Engineer: What makes this site chemically hard? It mixes acidic and basic side chains with a proline-rich loop and some aromatic surface, so a binder has to satisfy charge and bury greasy area at once. The target is a HipA N-terminal subdomain 1 domain-containing protein from Clostridium.

Target sequence: MEHSLNLVWKNENGDSFNVGQLSFRSEKYYFQYDQEGVKKAKDSGFEPLPSFPRTNSKYFKEELFTTFRSWLGEKDHREHKEEVTLETLKNLGNGDFQLV

Starting antibody Fv, heavy chain then light chain: VH: QVQLVQSGAEVKKPGSSVKVSCKTSGGTFSDAAYNWVRQAPGQGPEWMGRVLPLYGTTNYAQKFQGRITITADKSTSTAYMELSSLTSEDTAIYYCARSYSEYQLSRLAYWGQGTLVTVSS VL: QSVLTQPPSASGTPGQRVTISCSGSSSNIGGHSVNWYQHLPGTAPKLLMSSNGKRASGVPARFSGSKSGTSASLAISGLRSEDEADYYCASLDMSTNAVVFGGGTKLTVL

Backbone model:
């Protein structure tokens, strides 16, 4: 079973870059930047996300990261405060970003 | 459509502080960072720092660390920059600039008209 | 001293092409995109170009930009008197996480 989503960033020209991966396993969320994708995206103006300031670090926590939780809030501020799964996050986007 | 309107010019004595305001209209206030850039006579622009209101986080240029405070008031859609311990070297036009987005914080898409701060004894 | 290096002045006659250079390092221009700003004295600065050469909305096609290595270039073709302004390059410096600017180029249309 697939337990990961790619974080895609689009520049102003519509070019897409895989800049990271969000995964869930062993009851934890993991995020890591894709080094090749970030290197290429920076030339188009990509900046590290505020919640993930170090591009060479691995991030993990038992709850969904605030960045992605805030994207859900923008789409449905009346949602139930329940646990969010990766299936719920598929195709979720904000600005130039999308989880795929 | 986004507009930034800054507070008026100020004349200050050495050792005092100045607080410049930057009121925004158009767009959503929290969807961007608010950067402060100054330009002293005969010099190029100098980035001072920024605030990202969505997360309440700040980033200051090392040169100003310890005497700059950048804040945002979501209820009034206004960003502020306060600079303390002023000297004549701080005489400059101070600009606020709104970033392109909450993710491209360093692309300064919209600028205020500037605020002249003169520091003299 | 500005982190990015620009010529302090440039000039041309109406209809000509002028190029303004901007030199940096691997921690800024070499590793991140370049933005250009136009500043007409007495007005707010204006974002002119982003992403090394993407024109901002409303900017005429006679403005173009490029980047190679640690250097960037702004070109203005078909020069007009209203192009007389100060021009600044800028980039994110990844080693300091700070925006860095060039010293500016005063363009005179003769």
């Amino acid at each position: 079973m697939e337990h990961s989503l790619n974080l895609v960033w689009k520049n102003e020209n519509g070019d897409s870059f895989n800049v990271g991966q969000l995964s869930f396993r062993s009851e934890k969320y993991y995020f890591q930047y894709d080094q090749e994708g970030v290197k290429k995206a920076k030339d188009s103006g990509f900046e590290p996300l505020p919640s993930f300031p170090r591009t060479n670090s691995k991030y993990f926590k038992e709850e969904l990261f605030t960045t992605f939780r805030s994207w859900l809030g923008e789409k449905d501020h009346r949602e139930h405060k329940e646990e969010v799964t990766l299936e719920t996050l598929k195709n979720l986007g904000n600005g130039d970003f999308q989880l795929v | 459509q986004v507009q930034l309107v800054q507070s008026g010019a100020e004349v200050k004595k050495p050792g005092s502080s100045v607080k410049v305001s930057c009121k925004t209209s158009g767009g959503t206030f929290s969807d961007a960072a608010y950067n402060w850039v100054r330009q002293a006579p005969g010099q190029g622009p100098e980035w001072m720092g920024r605030v990202l209101p969505l997360y309440g986080t700040t980033n200051y240029a090392q040169k100003f660390q310890g005497r700059i405070t950048i804040t945002a008031d979501k209820s009034t859609s206004t960003a502020y920059m306060e600079l303390s311990s002023l000297t004549s070297e701080d005489t400059a036009i101070y600009y606020c600039a709104r970033s392109y987005s909450e993710y491209q914080l360093s692309r300064l898409a919209y600028w205020g008209q500037g605020t002249l701060v003169t520091v003299s004894s | 001293q500005s982190v990015l290096t620009q010529p302090p002045s440039a000039s041309g006659t109406p209809g000509q092409r002028v190029t303004i250079s901007c030199s940096g390092s691997s921690s800024n221009i070499g590793g991140h995109s370049v933005n250009w700003y136009q500043h007409l004295p007495g007005t707010a600065p204006k974002l002119l170009m982003s992403s090394n050469g993407k024109r901002a909305s409303g900017v005429p096609a006679r403005f173009s930009g490029s980047k190679s290595g640690t250097s960037a270039s702004l070109a203005i073709s078909g020069l007009r008197s209203e192009d007389e302004a100060d021009y600044y390059c800028a980039s994110l410096d990844m080693s300091t996480n700070a925006v860095v600017f060039g010293g500016g180029t005063k363009l005179t249309v003769l």

Analyst: Everything said here about structure or binding is a computational prediction; no laboratory measurement stands behind it. Residues are numbered sequentially along each chain.

On the target, the acids are Glu12, Asp43 and Glu47, with Lys42 as a nearby base. The greasy part is Pro48, Leu49 and Pro50, with Trp71 and Phe97 beside it. In the starting model, heavy CDR-H3 covers much of the loop and the aromatics, while the light chain sits mostly over Lys42, Asp43 and Glu12. That design is the first reference, and a substitution replaces it only if its predicted binding is stronger.

Engineer: Start with light H32F in CDR-L1, one aromatic ring for another. How does it fare?

Analyst: Predicted binding is far weaker, so the reference stays. In the reference, light His32 packs against target Lys42 and Gly45 and its side chain hydrogen-bonds to the backbone of Phe46. The model finds no dependable placement for Phe32. A likely factor is polarity: phenylalanine keeps a ring but cannot make that hydrogen bond.

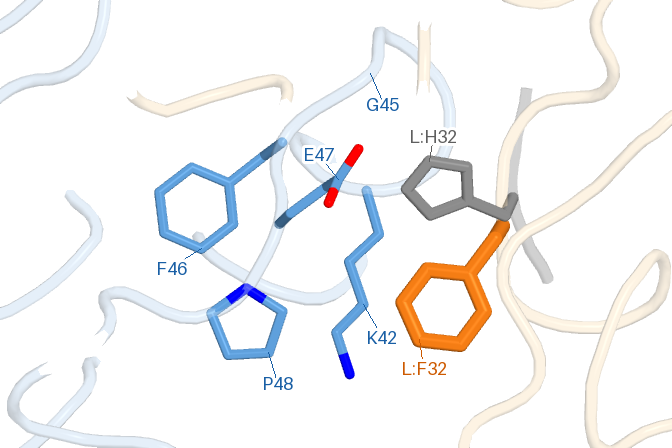
Light H32F, with the old side chain in gray, the new one in orange and target residues Lys42, Gly45, Phe46, Glu47 and Pro48 in blue. These views use one predicted model apiece and draw its polar contacts as dashes; the text goes by what most predictions agree on, which may be fewer bonds.

Engineer: The neighboring residue is next, with light S33L. What does a greasy side chain do there?

Analyst: It brings a large predicted loss, and Ser33 is kept. Light Ser33 meets target Lys42 through a hydrogen bond between the two backbones. With leucine, the predicted complex is no longer reliable. Since the serine side chain is not what makes that bond, the added bulk is a plausible cause.

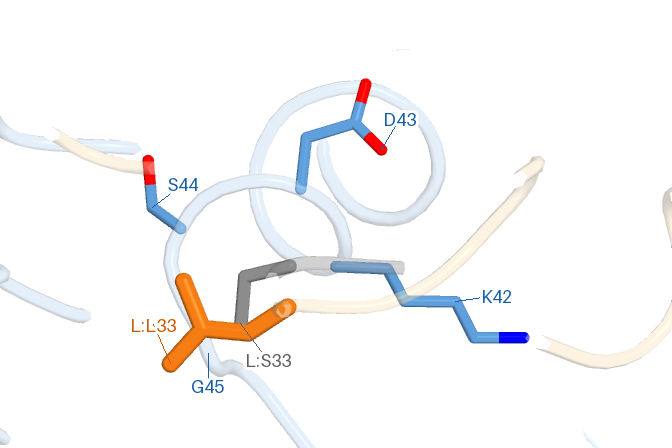
Light S33L beside target residues Lys42, Asp43, Ser44 and Gly45.

Engineer: Now the heavy chain. Q104R, in CDR-H3, adds a positive charge near an acidic part of the target. Does the charge pay?

Analyst: No; predicted binding drops by a large margin and the reference is unchanged. Gln104 makes only slight contact with target Trp9, Ser44, Gly45, Glu47 and Asp96. Arginine could in principle suit the two acids, but the model gives no trustworthy pose in which it does. Its greater size may be the problem, though no contacts are available to test that.

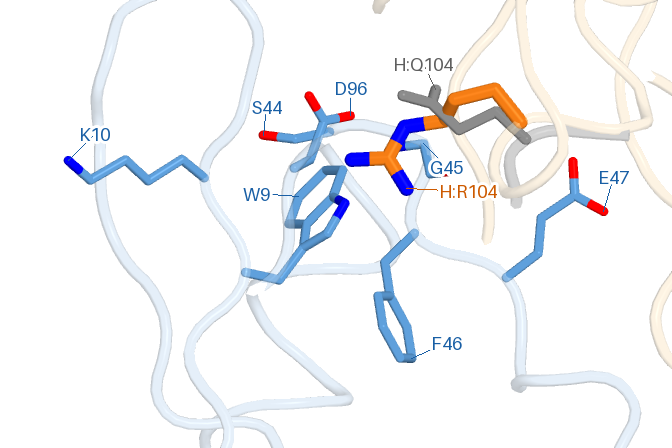
Heavy Q104R laid onto the earlier design's pose, with target residues Trp9, Lys10, Ser44, Gly45, Phe46, Glu47 and Asp96.

Engineer: Back to light position 33, this time with a polar side chain: S33Q. Is polarity enough?

Analyst: Apparently not, as the predicted loss is again large and serine remains. The contact at stake is the same backbone pairing with target Lys42, and once more no firm placement emerges. Leucine and glutamine differ in polarity but are both larger than serine, which points to size as the shared difficulty.

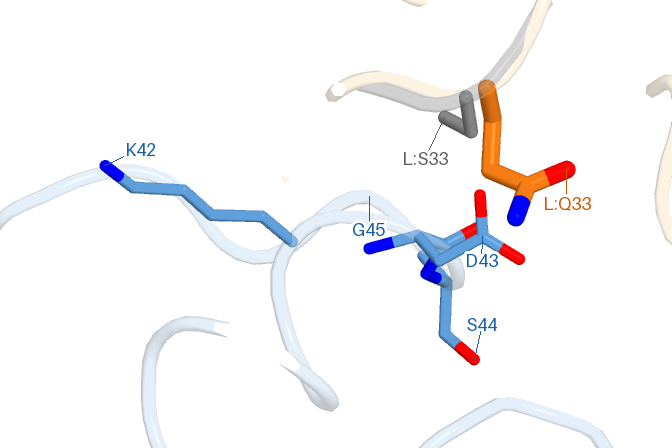
Light S33Q laid onto the earlier design's pose, near target residues Lys42, Asp43, Ser44 and Gly45.

Engineer: Heavy L105G, in the middle of CDR-H3, removes a side chain altogether. What follows?

Analyst: Predicted binding is much weaker, and Leu105 stays in the reference. Its listed contact is a hydrogen bond from its own backbone to target Glu47, which glycine could still make on paper. The variant's pose is too uncertain to read, however. Glycine is more flexible, so a less well-held loop is one possible reason.

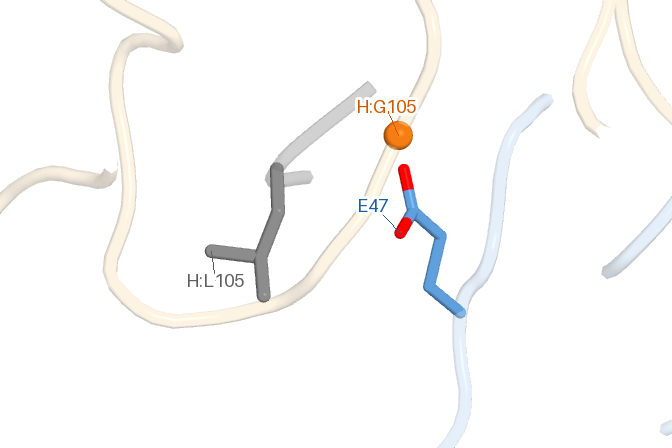
Heavy L105G laid onto the earlier design's pose, with target residue Glu47.

Engineer: One residue along is heavy S106H, a small hydroxyl side chain exchanged for a ring. Is it tolerated?

Analyst: The prediction is a large loss, so Ser106 is retained. This serine holds target Glu47 twice, through its backbone and through its side chain. Histidine yields no convincing arrangement at the interface. It is considerably larger than serine, and a lack of room beside Glu47 would fit the result.

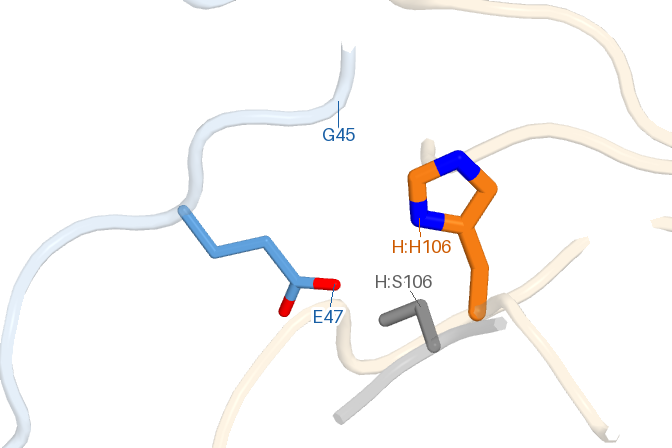
Heavy S106H laid onto the earlier design's pose, with target residues Gly45 and Glu47.

Engineer: Consider CDR-L3 and light M94D, a greasy side chain replaced by an acid. Which way does that go?

Analyst: Predicted binding is stronger, and M94D is carried forward into the reference. Met94 packs against target Lys42 and Pro48; Asp94 makes only light contact with Lys42. The likely benefit is opposite charge near that lysine. The rest of the interface shifts too: heavy Gln104 gains a side-chain hydrogen bond to the backbone of Gly45, while light His32 loses its packing on Gly45 and its hydrogen bond to Phe46.

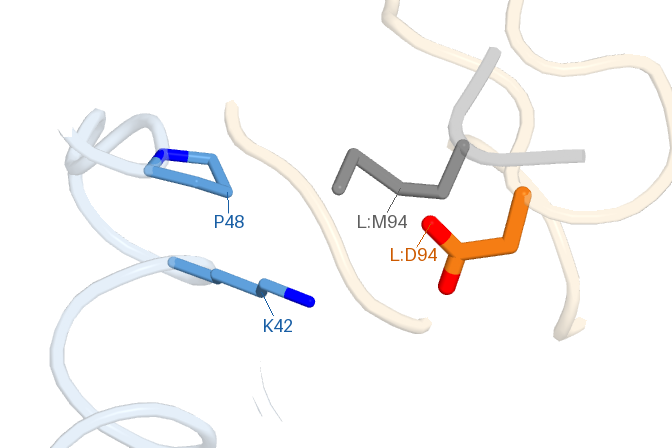
Light M94D facing target residues Lys42 and Pro48.

Engineer: With Asp94 in place, light L92K puts a base in the same loop, near an acid on the target. Does it help?

Analyst: It gives a predicted loss, plain but not among the largest, and Leu92 stays. Leucine packs on target Glu47, whereas Lys92 only grazes Glu47 and Pro48. The hydrogen bond from heavy Gln104 to the Gly45 backbone also disappears. Opposite charge looks favorable on paper, but no salt bridge forms in the model to repay the lost packing.

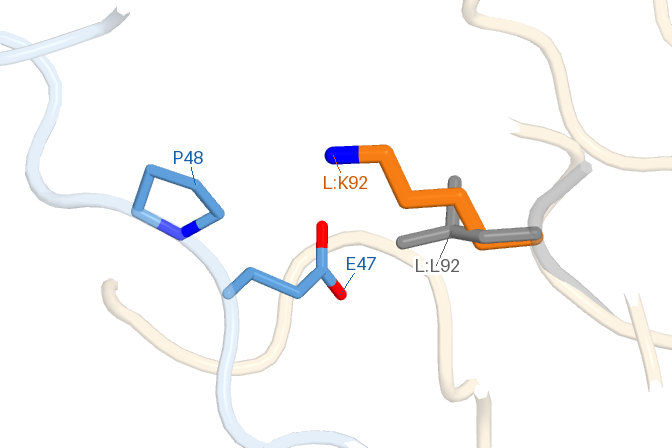
Light L92K near target residues Glu47 and Pro48.

Engineer: Does the new reference change the answer for heavy L105G?

Analyst: No, the predicted loss is still large, and Leu105 is kept. The backbone hydrogen bond to target Glu47 is again the contact in question, and again the glycine variant has no pose worth interpreting. The same result in two backgrounds makes it more likely that this position needs a side chain.

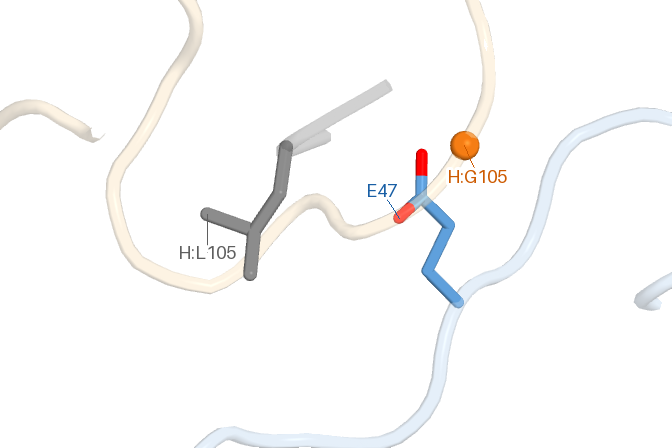
Heavy L105G, in the updated design, laid onto the earlier design's pose with target residue Glu47.

Engineer: Heavy R107N, also in CDR-H3, trades a long positive side chain for a shorter neutral one. What does that cost?

Analyst: A great deal: predicted binding is far weaker, and Arg107 remains. Arginine forms a salt bridge with target Glu12, while Asn107 merely brushes Glu47. Heavy Tyr55 picks up packing on Thr66, which does not make up for it. Losing the positive charge opposite Glu12 is the simplest explanation.

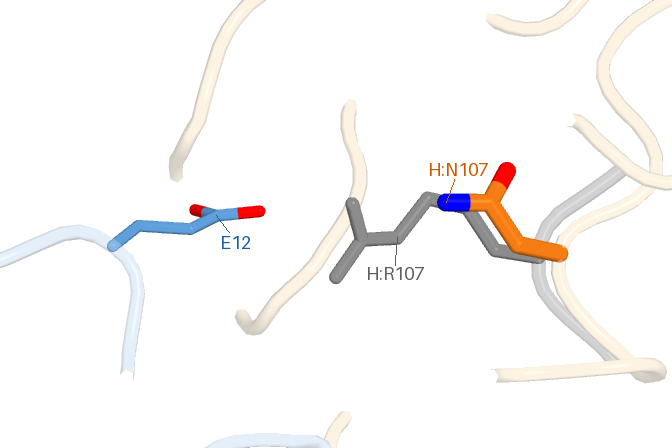
Heavy R107N and target residue Glu12.

Engineer: Heavy position 104 returns with Q104S, a smaller polar residue. How does the prediction move?

Analyst: Predicted binding improves, and Q104S joins the reference. This happens even though Gln104's hydrogen bond to the backbone of target Gly45 is lost and Ser104 has only slight contact with Glu47. Heavy Tyr103 now also packs on Pro50. A smaller side chain may let its neighbor settle better, but the contacts only partly account for the gain.

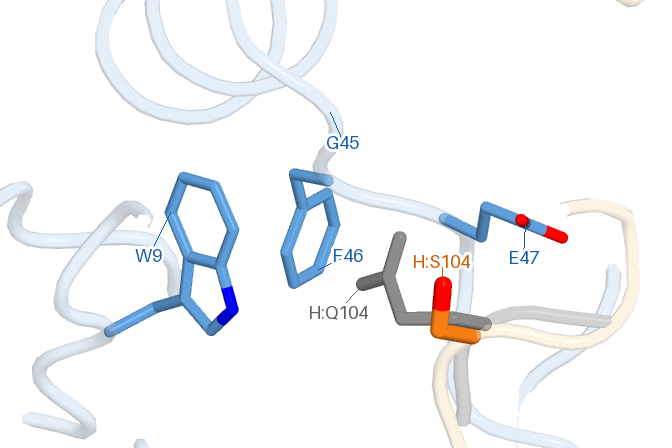
Heavy Q104S near target residues Trp9, Gly45, Phe46 and Glu47.

Engineer: Light S33D brings an acid to position 33, close to a target lysine. Does charge change the picture there?

Analyst: It does not; the round ends in a large predicted loss and Ser33 stays. In this reference, Ser33 keeps its backbone pairing with target Lys42 and also packs on Ser44. The aspartate variant cannot be placed with confidence. Greasy, neutral polar and acidic replacements have now all failed in prediction, and all are bigger than serine.

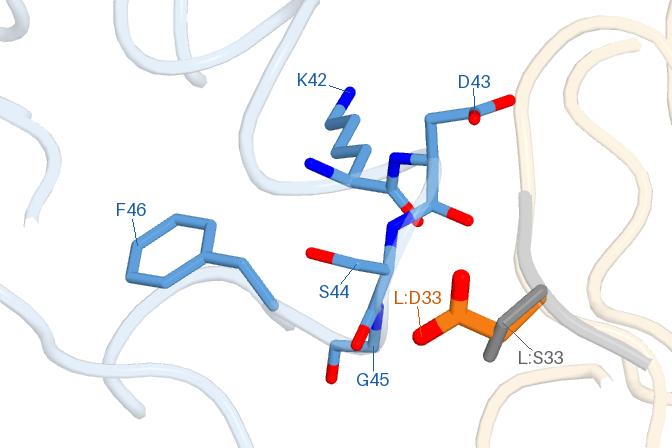
Light S33D laid onto the earlier design's pose, with target residues Lys42, Asp43, Ser44, Gly45 and Phe46.

Engineer: Heavy Y103H replaces a large aromatic in CDR-H3 with a smaller, more polar one. What is the effect?

Analyst: Predicted binding is weaker, so Tyr103 is kept. Tyrosine packs on target Leu49, Pro50 and Phe97 and hydrogen-bonds to Trp71. His103 holds on to Phe97 and gains a hydrogen bond to Asn94, but loses the other three partners. The smaller ring probably covers less of this greasy surface.

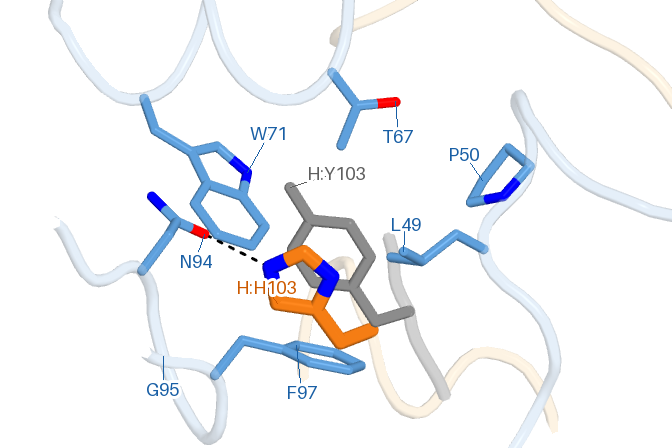
Heavy Y103H among target residues Leu49, Pro50, Thr67, Trp71, Asn94, Gly95 and Phe97.

Engineer: Heavy L105Y goes the opposite way from glycine, adding an aromatic ring and a hydroxyl. Where does that land?

Analyst: It produces a predicted gain, and L105Y becomes part of the reference. The backbone hydrogen bond to target Glu47 survives. Tyr105 adds packing on Glu47, Pro48 and Pro50, plus a side-chain hydrogen bond to the backbone of Pro48. Heavy Arg107 now also forms a salt bridge with Glu47 and bonds to the Gly45 backbone, and light Asn97 reaches the backbone of Pro53. Tyr103's packing on Pro50 and Ser33's on Ser44 drop out. An aromatic that is also polar seems well suited to this proline-rich loop.

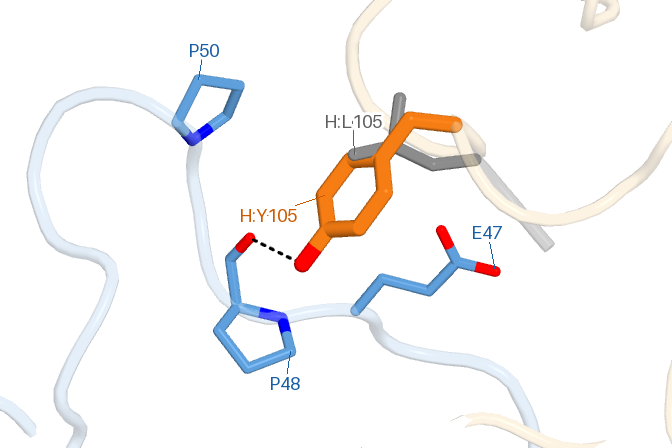
Heavy L105Y against target residues Glu47, Pro48 and Pro50.

Engineer: Would a tyrosine do similar work in CDR-L1, as light G31Y?

Analyst: The prediction is a large loss, and Gly31 stays. That is surprising from the contacts alone: glycine barely meets target Lys42 and Asp43, while Tyr31 packs on Lys42 and hydrogen-bonds to Thr55. Light Asn97 does lose its bond to the Pro53 backbone, but this hardly explains so large a drop. Strain from putting a bulky side chain where there was none is possible, not shown.

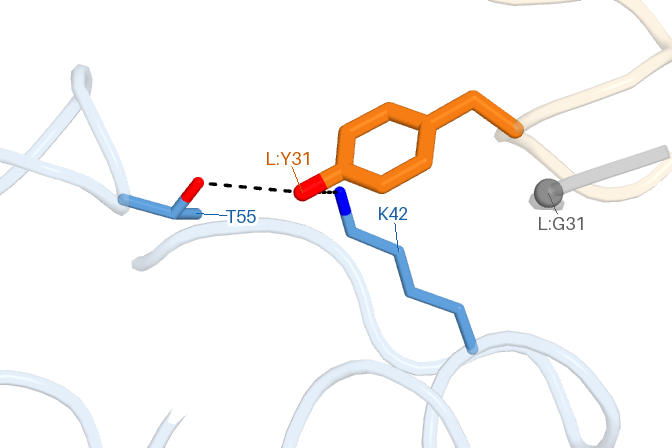
Light G31Y with target residues Lys42 and Thr55.

Engineer: And heavy L54N in CDR-H2, a greasy side chain made polar?

Analyst: Predicted binding is essentially unchanged, so the substitution is not adopted. Leu54 only skims target Thr66 and Ser70, and Asn54 has no lasting contact. Tyr103 regains packing on Pro50 while Arg107 loses its salt bridge with Glu47, shifts that may roughly offset each other.

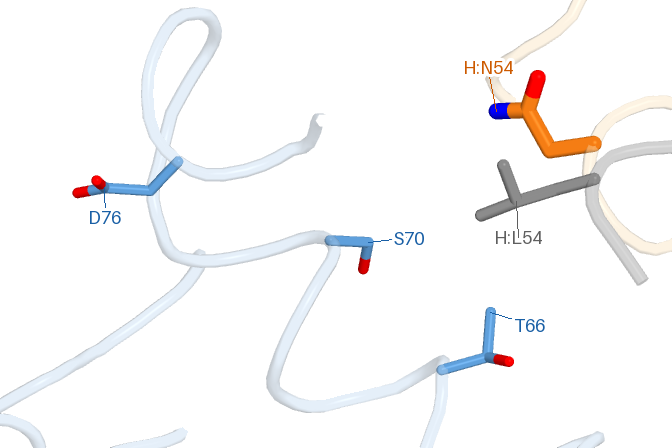
Heavy L54N near target residues Thr66, Ser70 and Asp76.

Engineer: Which design stands at the end, then?

Analyst: The reference carrying light M94D and heavy Q104S/L105Y is the best overall, with a large predicted gain over the starting antibody. In its final model, light Asp94 forms a salt bridge with target Lys42.

Final design, heavy chain then light chain: VH: QVQLVQSGAEVKKPGSSVKVSCKTSGGTFSDAAYNWVRQAPGQGPEWMGRVLPLYGTTNYAQKFQGRITITADKSTSTAYMELSSLTSEDTAIYYCARSYSEYSYSRLAYWGQGTLVTVSS VL: QSVLTQPPSASGTPGQRVTISCSGSSSNIGGHSVNWYQHLPGTAPKLLMSSNGKRASGVPARFSGSKSGTSASLAISGLRSEDEADYYCASLDDSTNAVVFGGGTKLTVL

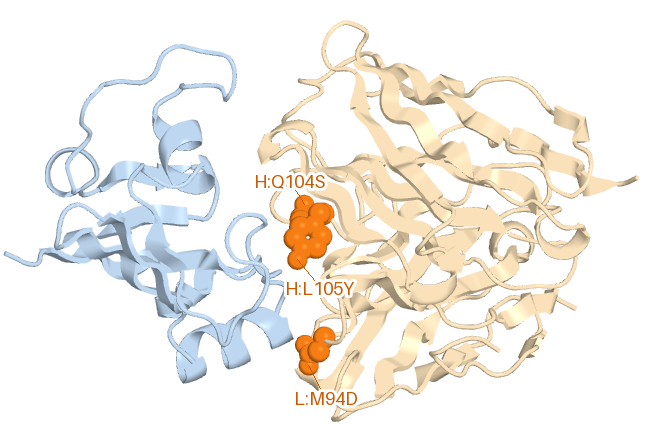
The whole final complex, with the target in pale blue, the binder in pale orange and the side chains that differ from the start as orange spheres.

Engineer: What does this target want from a binder?

Analyst: The predictions favor a CDR-H3 that does several jobs. Heavy 103 wants a large aromatic such as tyrosine over Leu49, Phe97 and Trp71. Heavy 105 also favors tyrosine, against Pro48 and Pro50; glycine there is predicted to be costly. Heavy 107 should carry a positive charge for Glu12 and Glu47, and heavy 106 should stay a small serine on Glu47. At heavy 104, small serine is favored over glutamine, and arginine fares badly.

On the light chain, an acid at 94 suits Lys42, while leucine at 92 is preferred to lysine. Keep serine at 33, where every larger replacement tried fails, histidine at 32 and glycine at 31. Heavy 54 appears to matter little.

The broader lesson is to match charge where a partner is within reach, and to put aromatics on the proline-rich loop. Avoid bulk at tight positions, and don't assume that a new contact or an opposite charge will pay for itself. Positions tried with only one replacement support only tentative rules, and whether any of these designs really binds remains unknown.